# Fitting a minibinder to a Toxocara Tudor protein

How does a small protein hold a surface that mixes oily side chains, charges and exposed backbone? Covering hydrocarbon releases water, but every polar group buried along with it needs a new partner. That is the problem at this site on a Tudor domain-containing protein from Toxocara canis.

The target sequence: MFQLALPEGCHCEVLVCSIVDAGHFFVQQPAHPSYQSLSRLDCYMFAVYSISAGIPQLPKPCEPGLLCAAPANGGWFRAVTVACSEVEDEVLVQFVDYGGYSSILRSDLRQIRSDFMSLPFQAAECYLAHVQPVDGSSSWSSKATKIFQALTTGRVVDAFVVGHDIDDMMI

The starting binder, 63 residues long: MSEFERKLERGIAGMSPERQEAARAFYRRVRHLIEAPDAAEALQIIVRFHANGALVIGKDPYR

Folding the sequences together gives this model.
């Protein structure tokens, strides 16, 4: 109901919808029955929130974990608050259907209507197993990230989620 | 054959012929994007994806 889970220990089809780096990304499940409702949700949110005057902004202080409507790329999307800066009145949000993080002014966020909360969150945050950046680096190179993007962008790929015990054994 | 291509061939040697050719085909499409200093990371991603036929997703390393 809230977050669409990736099943552990079996294969599922995924679409990479946001990439942080070569080992850190967000996926949707296009084969899941709920996925087909996402485009309709996007249209309804655009229609409601494009005329956002009179729709309540997020409260001060803004607590983490609050679902909201956030503006992005000319549209409006569901996001959850991750961290709030009281000094600059900015909110770090995570987009729950498309992935990714963004820092947005609290005054640009809107409270979300309850009828937009019924769709399970479509994007799951993921990390590649069994790979690490080379040479002790704490981050993946831009080249590795570009290759991962080229491998996954615009296509449905198979994914397999390892459990803690399986992941530990394979390392 | 370049050093990168030799490393690719070693990494895929145990795979089925179908997966080997898929990995080679992908490499040929993207080799113009690869620069020498970080080729090992790129190779790791290519080889692991084609060996498994899947993205293998693990635990959060920063948890």
């Amino acid at each position: 109901m809230f977050q669409l889970a990736l099943p552990e220990g079996c294969h599922c089809e995924v679409l990479v919808c946001s990439i942080v780096d070569a080992g850190h990304f967000f996926v949707q499940q296009p084969a899941h029955p709920s996925y087909q409702s996402l485009s309709r949700l996007d249209c309804y949110m655009f229609a409601v929130y494009s005329i956002s005057a009179g729709i309540p902004q997020l409260p001060k202080p803004c607590e983490p974990g609050l679902l909201c409507a956030a503006p992005a790329n000319g549209g409006w999307f569901r996001a959850v608050t991750v961290a709030c800066s009281e000094v600059e009145d900015e909110v770090l949000v995570q987009f729950v259907d498309y992935g990714g993080y963004s820092s947005i002014l609290r005054s640009d966020l809107r409270q979300i209507r309850s009828d937009f909360m019924s769709l399970p969150f479509q994007a799951a945050e993921c990390y590649l197993a069994h790979v690490q950046p080379v040479d002790g680096s704490s981050s993946w190179s831009s080249k590795a990230t570009k290759i991962f993007q080229a491998l996954t962008t615009g296509r449905v790929v198979d994914a397999f989620v390892v459990g803690h015990d399986i992941d530990d054994m394979m390392i | 054959m370049s050093e990168f291509e030799r490393k690719l061939e070693r990494g895929i040697a145990g795979m089925s012929p179908e997966r080997q050719e898929a990995a080679r085909a992908f490499y040929r499409r993207v080799r113009h994007l690869i620069e020498a200093p970080d080729a090992a990371e790129a190779l790791q991603i290519i080889v692991r994806f084609h060996a498994n036929g899947a993205l293998v997703i693990g635990k959060d390393p920063y948890r």

The binder presents two helices to the target, along with a short strand and a tail. Each round makes one or more swaps in the baseline, the best binder so far. All structures here are computed, as is every verdict on whether a swap strengthens, weakens or maintains binding; nothing is measured.

## 1. His50→Phe

This swap is predicted to be helpful. In the binder's third helix, His50 only grazes the target's Leu151, whereas Phe50 rests against it. A larger, nonpolar ring probably suits that leucine better than a polar imidazole does. The binder's Ile45 loses touch with target Phe148, but on balance the design gains, and Phe50 joins the baseline.

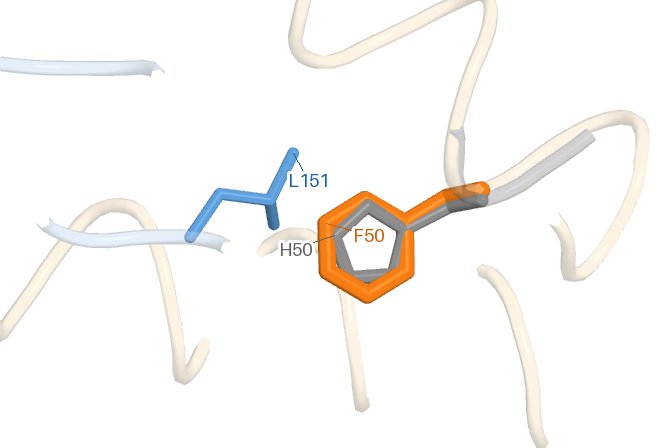
His50→Phe beside target Leu151, with the old side chain in gray, the new one in orange and target residues in blue. Here and below, any dashes link polar atoms that lie close in one sampled model; some don't hold up in repeat predictions, and the text doesn't count them.

## 2. Phe26→Asp/Ile34→Asp/Gly58→Ile

The trio is predicted to be very harmful, and the binder can no longer be placed reliably. In the baseline, Phe26 covers target Ile147, Ala150 and Leu151, Ile34 also touches Ile147, and Gly58 makes a backbone hydrogen bond with target Tyr127. Charges on an oily patch could be responsible, as could bulk where glycine had no side chain. The baseline stays.

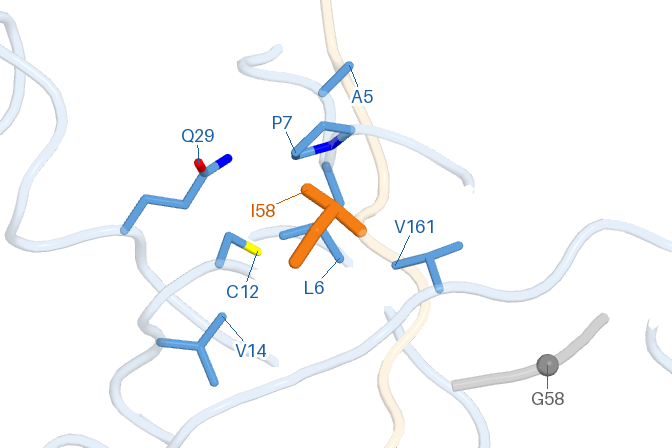
Gly58→Ile overlaid on the earlier pose, near target Leu6, Val14 and Val161.

## 3. Phe26→Tyr/Ala42→Val/Gln44→Phe

The modelled interaction gets much weaker, with no dependable binding geometry. Tyrosine adds a hydroxyl to the ring that covered the target's oily patch, and valine enlarges a residue that just brushed target Ile147. Phenylalanine cannot reproduce Gln44's hydrogen bond to the backbone of target Gln132. Any of these might matter, and none is kept.

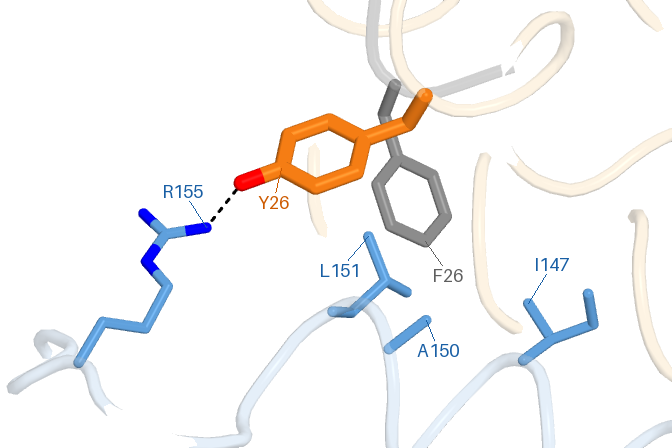
Phe26→Tyr near target Ile147, Ala150, Leu151 and Arg155.

## 4. Val30→Ala/Glu41→Lys/Gln44→Ser

These swaps are predicted to do great harm, leaving the binder's position uncertain. The baseline's Glu41 nestles against target Trp140 and hydrogen-bonds to Ser141 and the backbone of Val134 and Ser141. Lysine replaces that hydrogen-bond acceptor with a donor. Meanwhile, shortening Val30 and Gln44 may withdraw them from target Ile147 and Gln132, respectively. All are dropped.

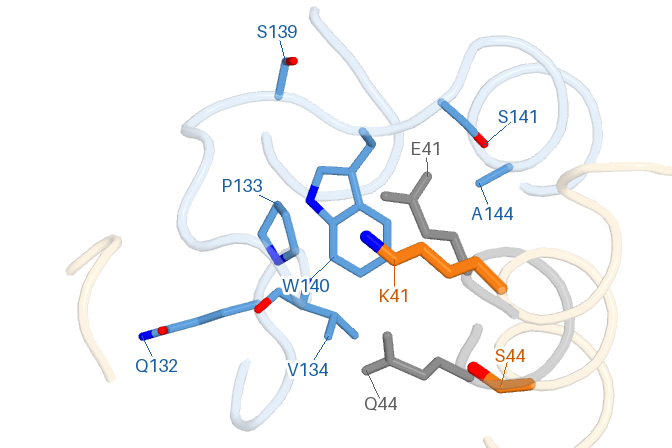
Glu41→Lys and Gln44→Ser near target Gln132, Val134, Trp140 and Ser141.

## 5. Ala36→Val/Ala54→Phe/Pro61→Glu

Here the modelled interaction weakens sharply, and the binder shifts. Ala54 lay against target Asp158 and Ala159. Phe54 instead takes over contacts with target Leu128, Phe148 and Thr152 and backbone bonds to Asp158 and Phe160, suggesting that the strand has slipped by one residue and displaced its own Leu55. Glu61 gives up proline's contact with target Tyr127, while position 36 has no steady partner either way. The baseline holds.

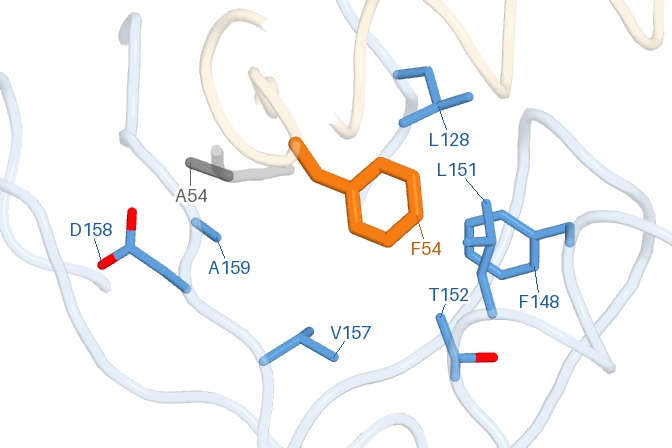
Ala54→Phe among target Leu128, Phe148, Leu151 and Thr152.

## 6. Glu41→Lys/Ile57→Phe/Asp60→Glu

This combination is predicted to be strongly harmful, and no trustworthy complex emerges. Charge reversal at 41 is again a suspect. So is position 57, where the strand's isoleucine fits against target Phe25, Cys126 and Val161 and a rigid ring may not. Glu60 also lengthens the acid beside target Tyr127. Nothing carries forward.

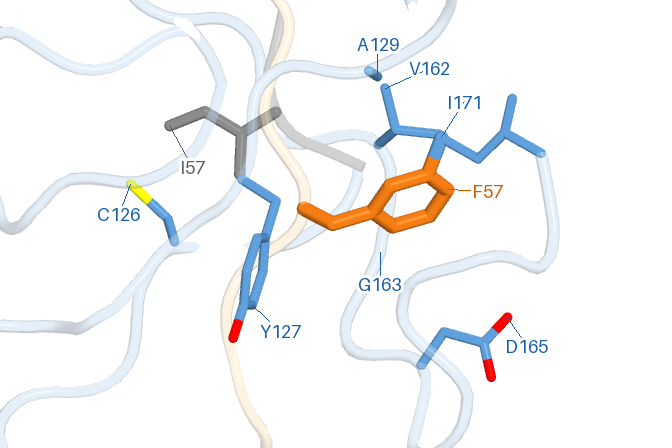
Ile57→Phe near target Cys126, Tyr127 and Val162.

## 7. Leu33→Phe/Glu35→Ser/Phe50→Met

The modelled interaction becomes far weaker. Phe33 touches target Lys146 instead of Ile147, Ser35 loses the backbone hydrogen bond that Glu35 made to target Lys143, and Met50 scarcely reaches target Leu151. Reduced coverage of the oily patch would fit round 1, although these swaps cannot be judged separately. The baseline is unchanged.

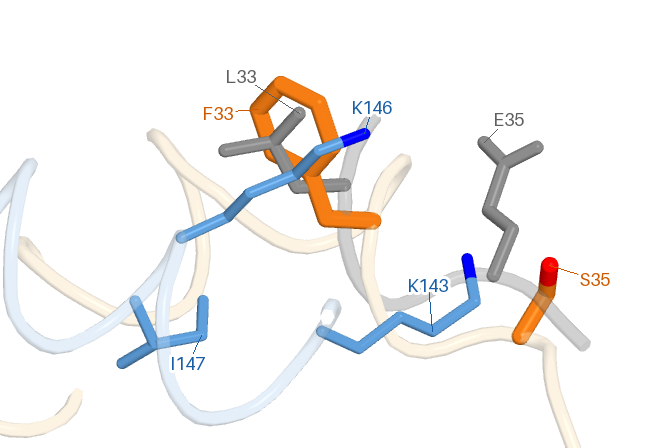
Leu33→Phe and Glu35→Ser near target Lys143, Lys146 and Ile147.

## 8. Pro61→Asp

On its own, this swap is predicted to be very harmful, and the model finds no convincing placement. Pro61, in the binder's tail, leans on target Tyr127. Proline offers a nonpolar face to an aromatic ring and also restrains the backbone. Aspartate does neither, nor did glutamate in round 5, which may explain why proline fares better. Pro61 stays.

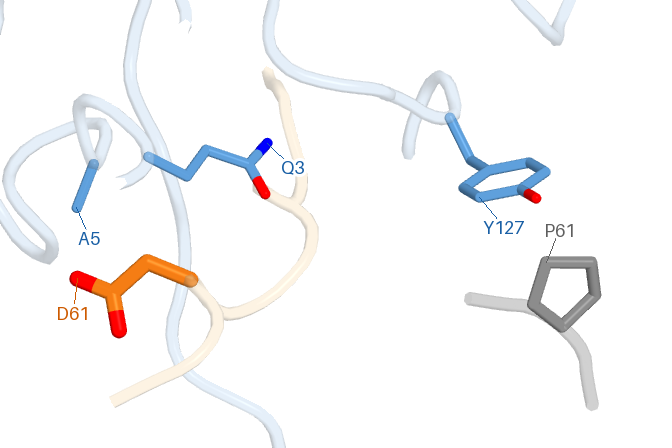
Pro61→Asp overlaid on the earlier pose, near target Gln3, Ala5 and Tyr127.

## 9. Phe49→Trp

The swap is predicted to be harmless, with no real gain. From the third helix, Phe49 contacts target Leu151, and tryptophan extends that reach to Thr152 and Val157. However, the binder's Glu41 and Ile45 lose target Ala144, and its Ala54 loses Ala159. The site seems to accept a bigger ring, with gains and losses offsetting. The baseline keeps Phe49.

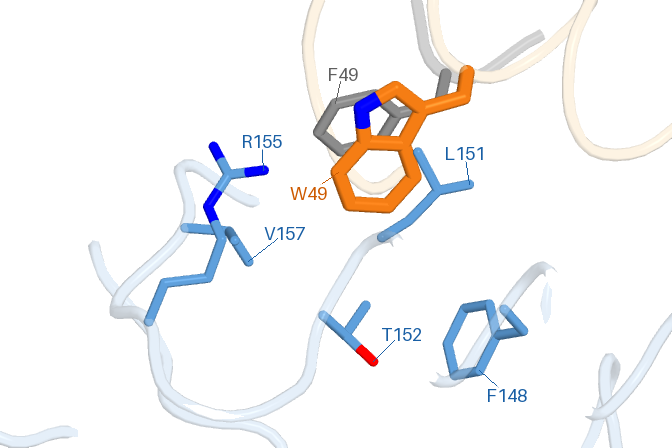
Phe49→Trp beside target Leu151, Thr152 and Val157.

## 10. Ser2→Thr/Arg48→Gln/Asp60→Asn

With these swaps the modelled interaction gets stronger. Gln48, in the third helix, retains arginine's contact with target Val131 and adds a hydrogen bond to the backbone of Ala129. In the tail, Asn60 still lies against target Tyr127 and now hydrogen-bonds to it too. Neutral amides may suit these spots because they supply polar partners without a charge to bury, though neither is tested alone. Position 2 has no regular target contact. All three enter the baseline.

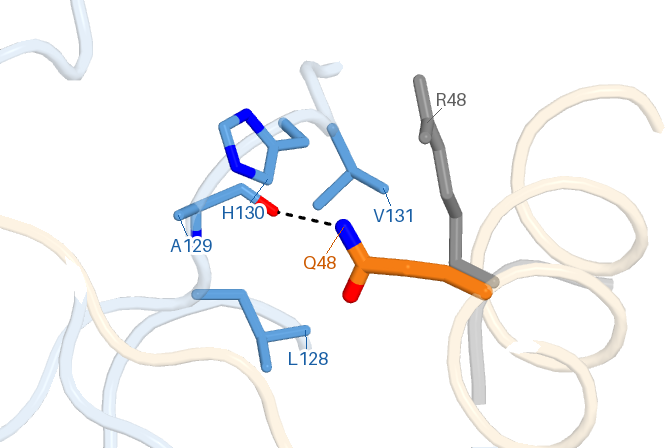
Arg48→Gln beside target Ala129, His130 and Val131.

## 11. Phe26→Glu/Gln48→Thr/Asn60→Lys

The predicted effect is severely harmful. Glu26 gains a salt bridge with target Arg155 and still touches Leu151, but leaves Ile147 and Ala150. Thr48 and Lys60 lose the hydrogen bonds gained in round 10, and the binder's Phe49 and Phe50 come away from target Leu151. An added ion pair apparently cannot cover these losses, so the baseline stands.

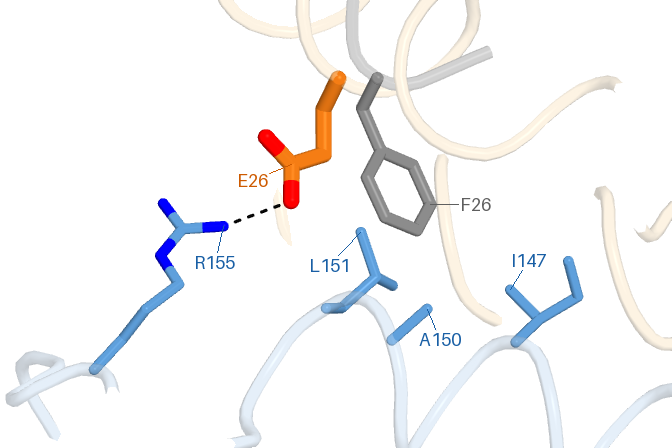
Phe26→Glu near target Ile147, Ala150, Leu151 and Arg155.

## 12. Ile46→Leu/Val56→Phe/Asn60→Tyr

The modelled interaction is much weaker, and its geometry becomes unreliable. In the baseline, Ile46 touches target Ile147, Val56 pairs backbones with target Ala129 and contacts Val162, and Asn60 bonds to target Tyr127. The new rings may crowd the strand and tail, or leucine's different branching may disturb the helix. The set is discarded.

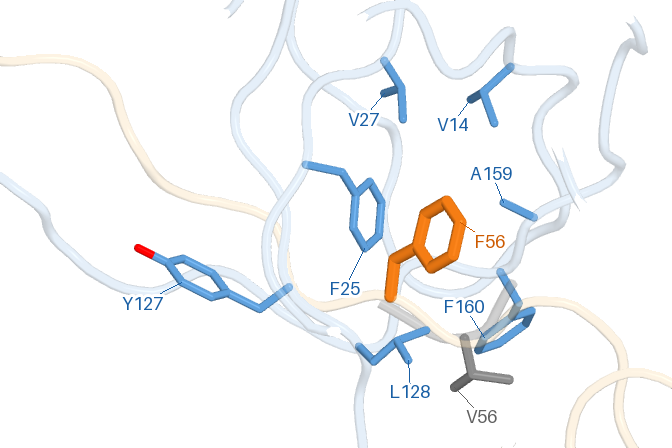
Val56→Phe near target Phe25, Leu128 and Phe160.

## 13. Lys7→Arg

This one is predicted to be harmless, leaving things about level. Position 7 sits in the first helix, where neither side chain keeps contact with the target, and the charge is conserved. A hydrogen bond appears between the binder's distant Tyr62 and the backbone of target Ser138, without evident benefit. Lys7 remains.

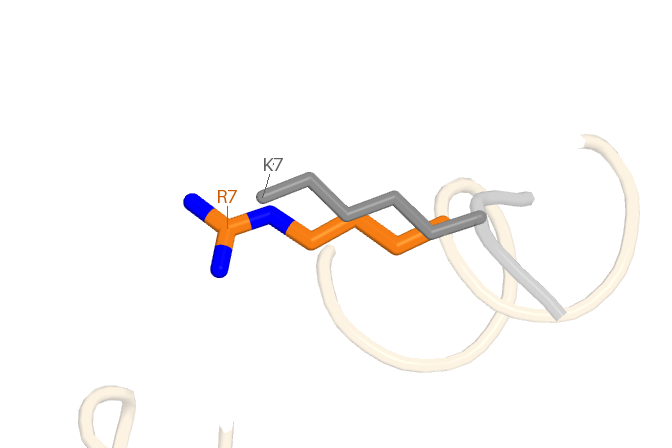
Lys7→Arg, with no target residue close enough to draw.

## 14. Val30→Ile/Leu33→Tyr/Glu41→Gln

Together these make the modelled interaction weaker. Ile30 preserves the contact with target Ile147, but Tyr33 abandons Lys146 and Ile147 and only skims Lys143. Gln41 keeps its bonds to target Ser141 while trading the Val134 backbone for Asp135, and the binder's Glu35 loses its salt bridge to target Lys143. Both thinner nonpolar coverage and the missing charge at 41 could contribute. The baseline is retained.

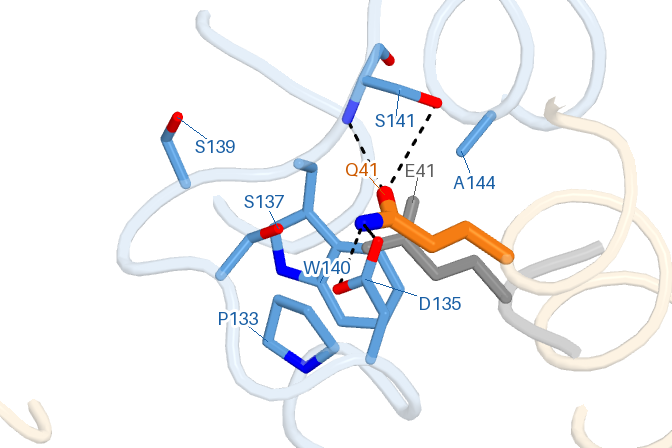
Glu41→Gln among target Pro133, Asp135, Trp140 and Ser141.

## 15. Glu3→Arg/Glu35→Asp/Phe49→Tyr

This set is predicted to be helpful. Tyr49 gives up target Val157 but stays against Leu151 and adds a hydrogen bond to Arg155. Tyrosine plausibly suits this boundary between oily and polar surface. The shorter Asp35 maintains the loop's salt bridge with target Lys143, and position 3 has no lasting contact before or after. The credit cannot be divided, and all three join the baseline.

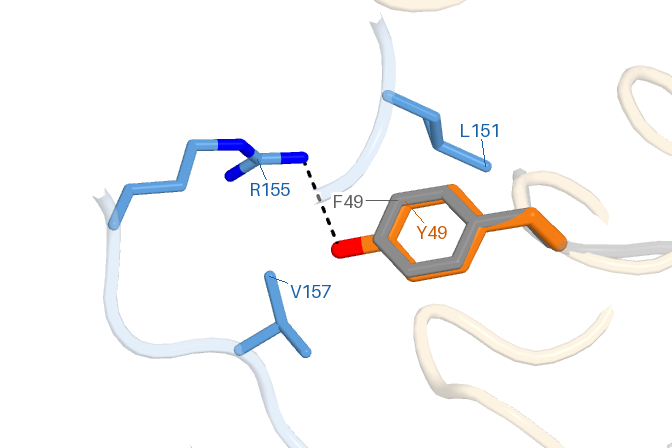
Phe49→Tyr beside target Leu151, Arg155 and Val157.

## 16. Phe26→Leu

This single swap leaves the modelled interaction far weaker, with no credible arrangement of the complex. From the second helix, Phe26 spans target Ile147, Ala150 and Leu151. Leucine is also nonpolar, so oiliness alone seems insufficient. The site probably favors a broad, flat ring with no polar group, consistent with the earlier designs carrying aspartate, tyrosine or glutamate here. Phe26 is kept.

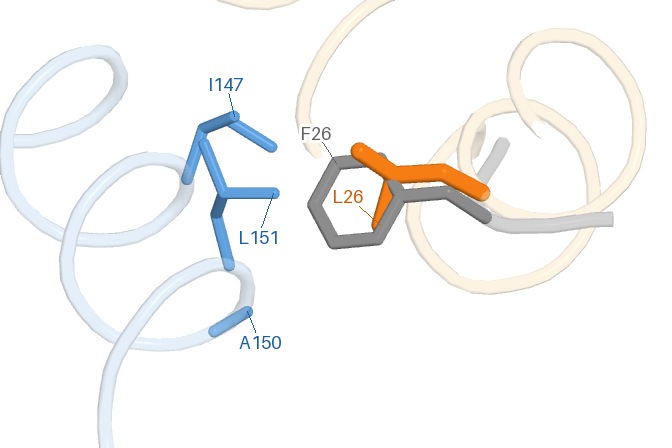
Phe26→Leu near target Ile147, Ala150 and Leu151.

## 17. Leu55→Lys/Asn60→Pro/Arg63→Met

These swaps are predicted to be highly harmful, and the binder moves. Leu55 sat among target Phe25, Leu128, Phe148, Thr152, Val157 and Ala159. Lys55 lies instead by target His130 and Phe160, while the binder's Ala54 inherits its backbone bonds. The strand may slip to avoid burying a charge. Pro60 also loses the bond to target Tyr127, and Met63 the salt bridge to target Asp167. None is adopted.

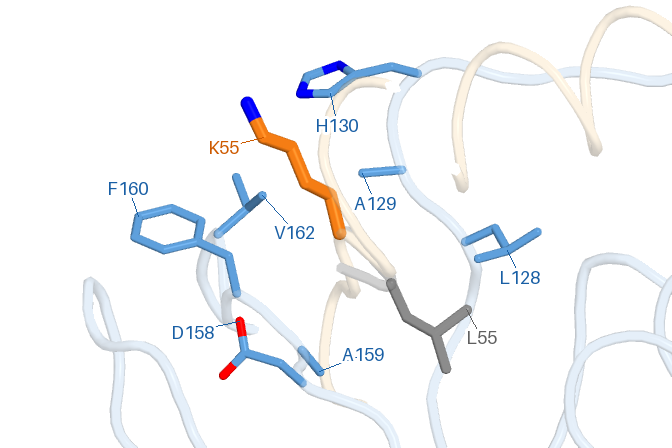
Leu55→Lys near target Ala129, His130 and Phe160.

## 18. Glu41→Trp/Lys59→Val/Tyr62→Phe

The modelled interaction weakens greatly. Trp41 spreads across target Trp140, Lys143 and Ile147 but forfeits glutamate's hydrogen bonds to Val134 and Ser141. The tail rearranges too: Val59 meets target Leu6 and Val161, and Phe62 leaves target Ser138 for Val80, Val96 and Phe121. The new nonpolar contacts seem a poor exchange for the lost polar ones, and the baseline stays.

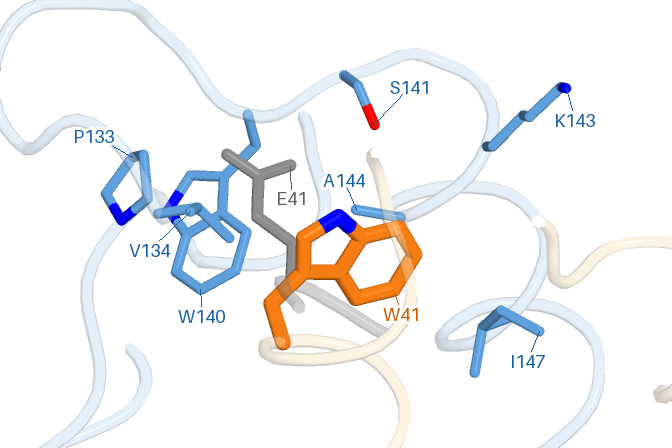
Glu41→Trp near target Val134, Trp140, Ser141 and Ile147.

## What this target wants

The best design is the round 15 baseline, predicted to bind far better than the start, with a confidently modelled interface. It carries Ser2→Thr/Glu3→Arg/Glu35→Asp/Arg48→Gln/Phe49→Tyr/His50→Phe/Asp60→Asn.

Its sequence: MTRFERKLERGIAGMSPERQEAARAFYRRVRHLIDAPDAAEALQIIVQYFANGALVIGKNPYR

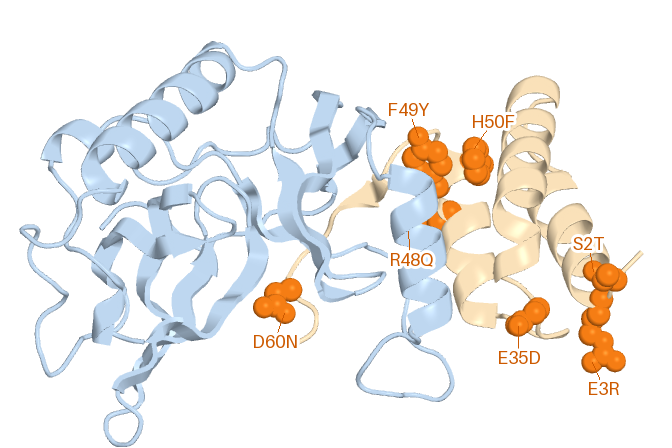
The final complex, with the target in pale blue, the binder in pale orange and side chains that differ from the start as orange spheres.

The predictions favor nonpolar cover for the target's Ile147, Ala150 and Leu151. Single swaps support phenylalanine at binder positions 26 and 50, with aliphatic residues at 30, 33 and 34 completing the patch. Position 49 accepts several aromatic rings, and tyrosine can also reach target Arg155.

Along the strand, the models favor a small residue at 54, followed by Leu55, Val56, Ile57 and Gly58, pairing with the target's backbone. In the tail, a single swap supports proline at 61 against target Tyr127.

The favored polar residues have specific partners: Glu41 at target Val134 and Ser141, amides at 44, 48 and 60 for target Gln132, Ala129 and Tyr127, and an acid at 35 for target Lys143. This evidence comes from combined swaps, so it is less certain.

The predictions argue against shrinking Phe26, putting an acid at 61, adding bulk or charge to the strand, and giving up Glu41's hydrogen bonds. New contacts offer little when they displace ones that already fit.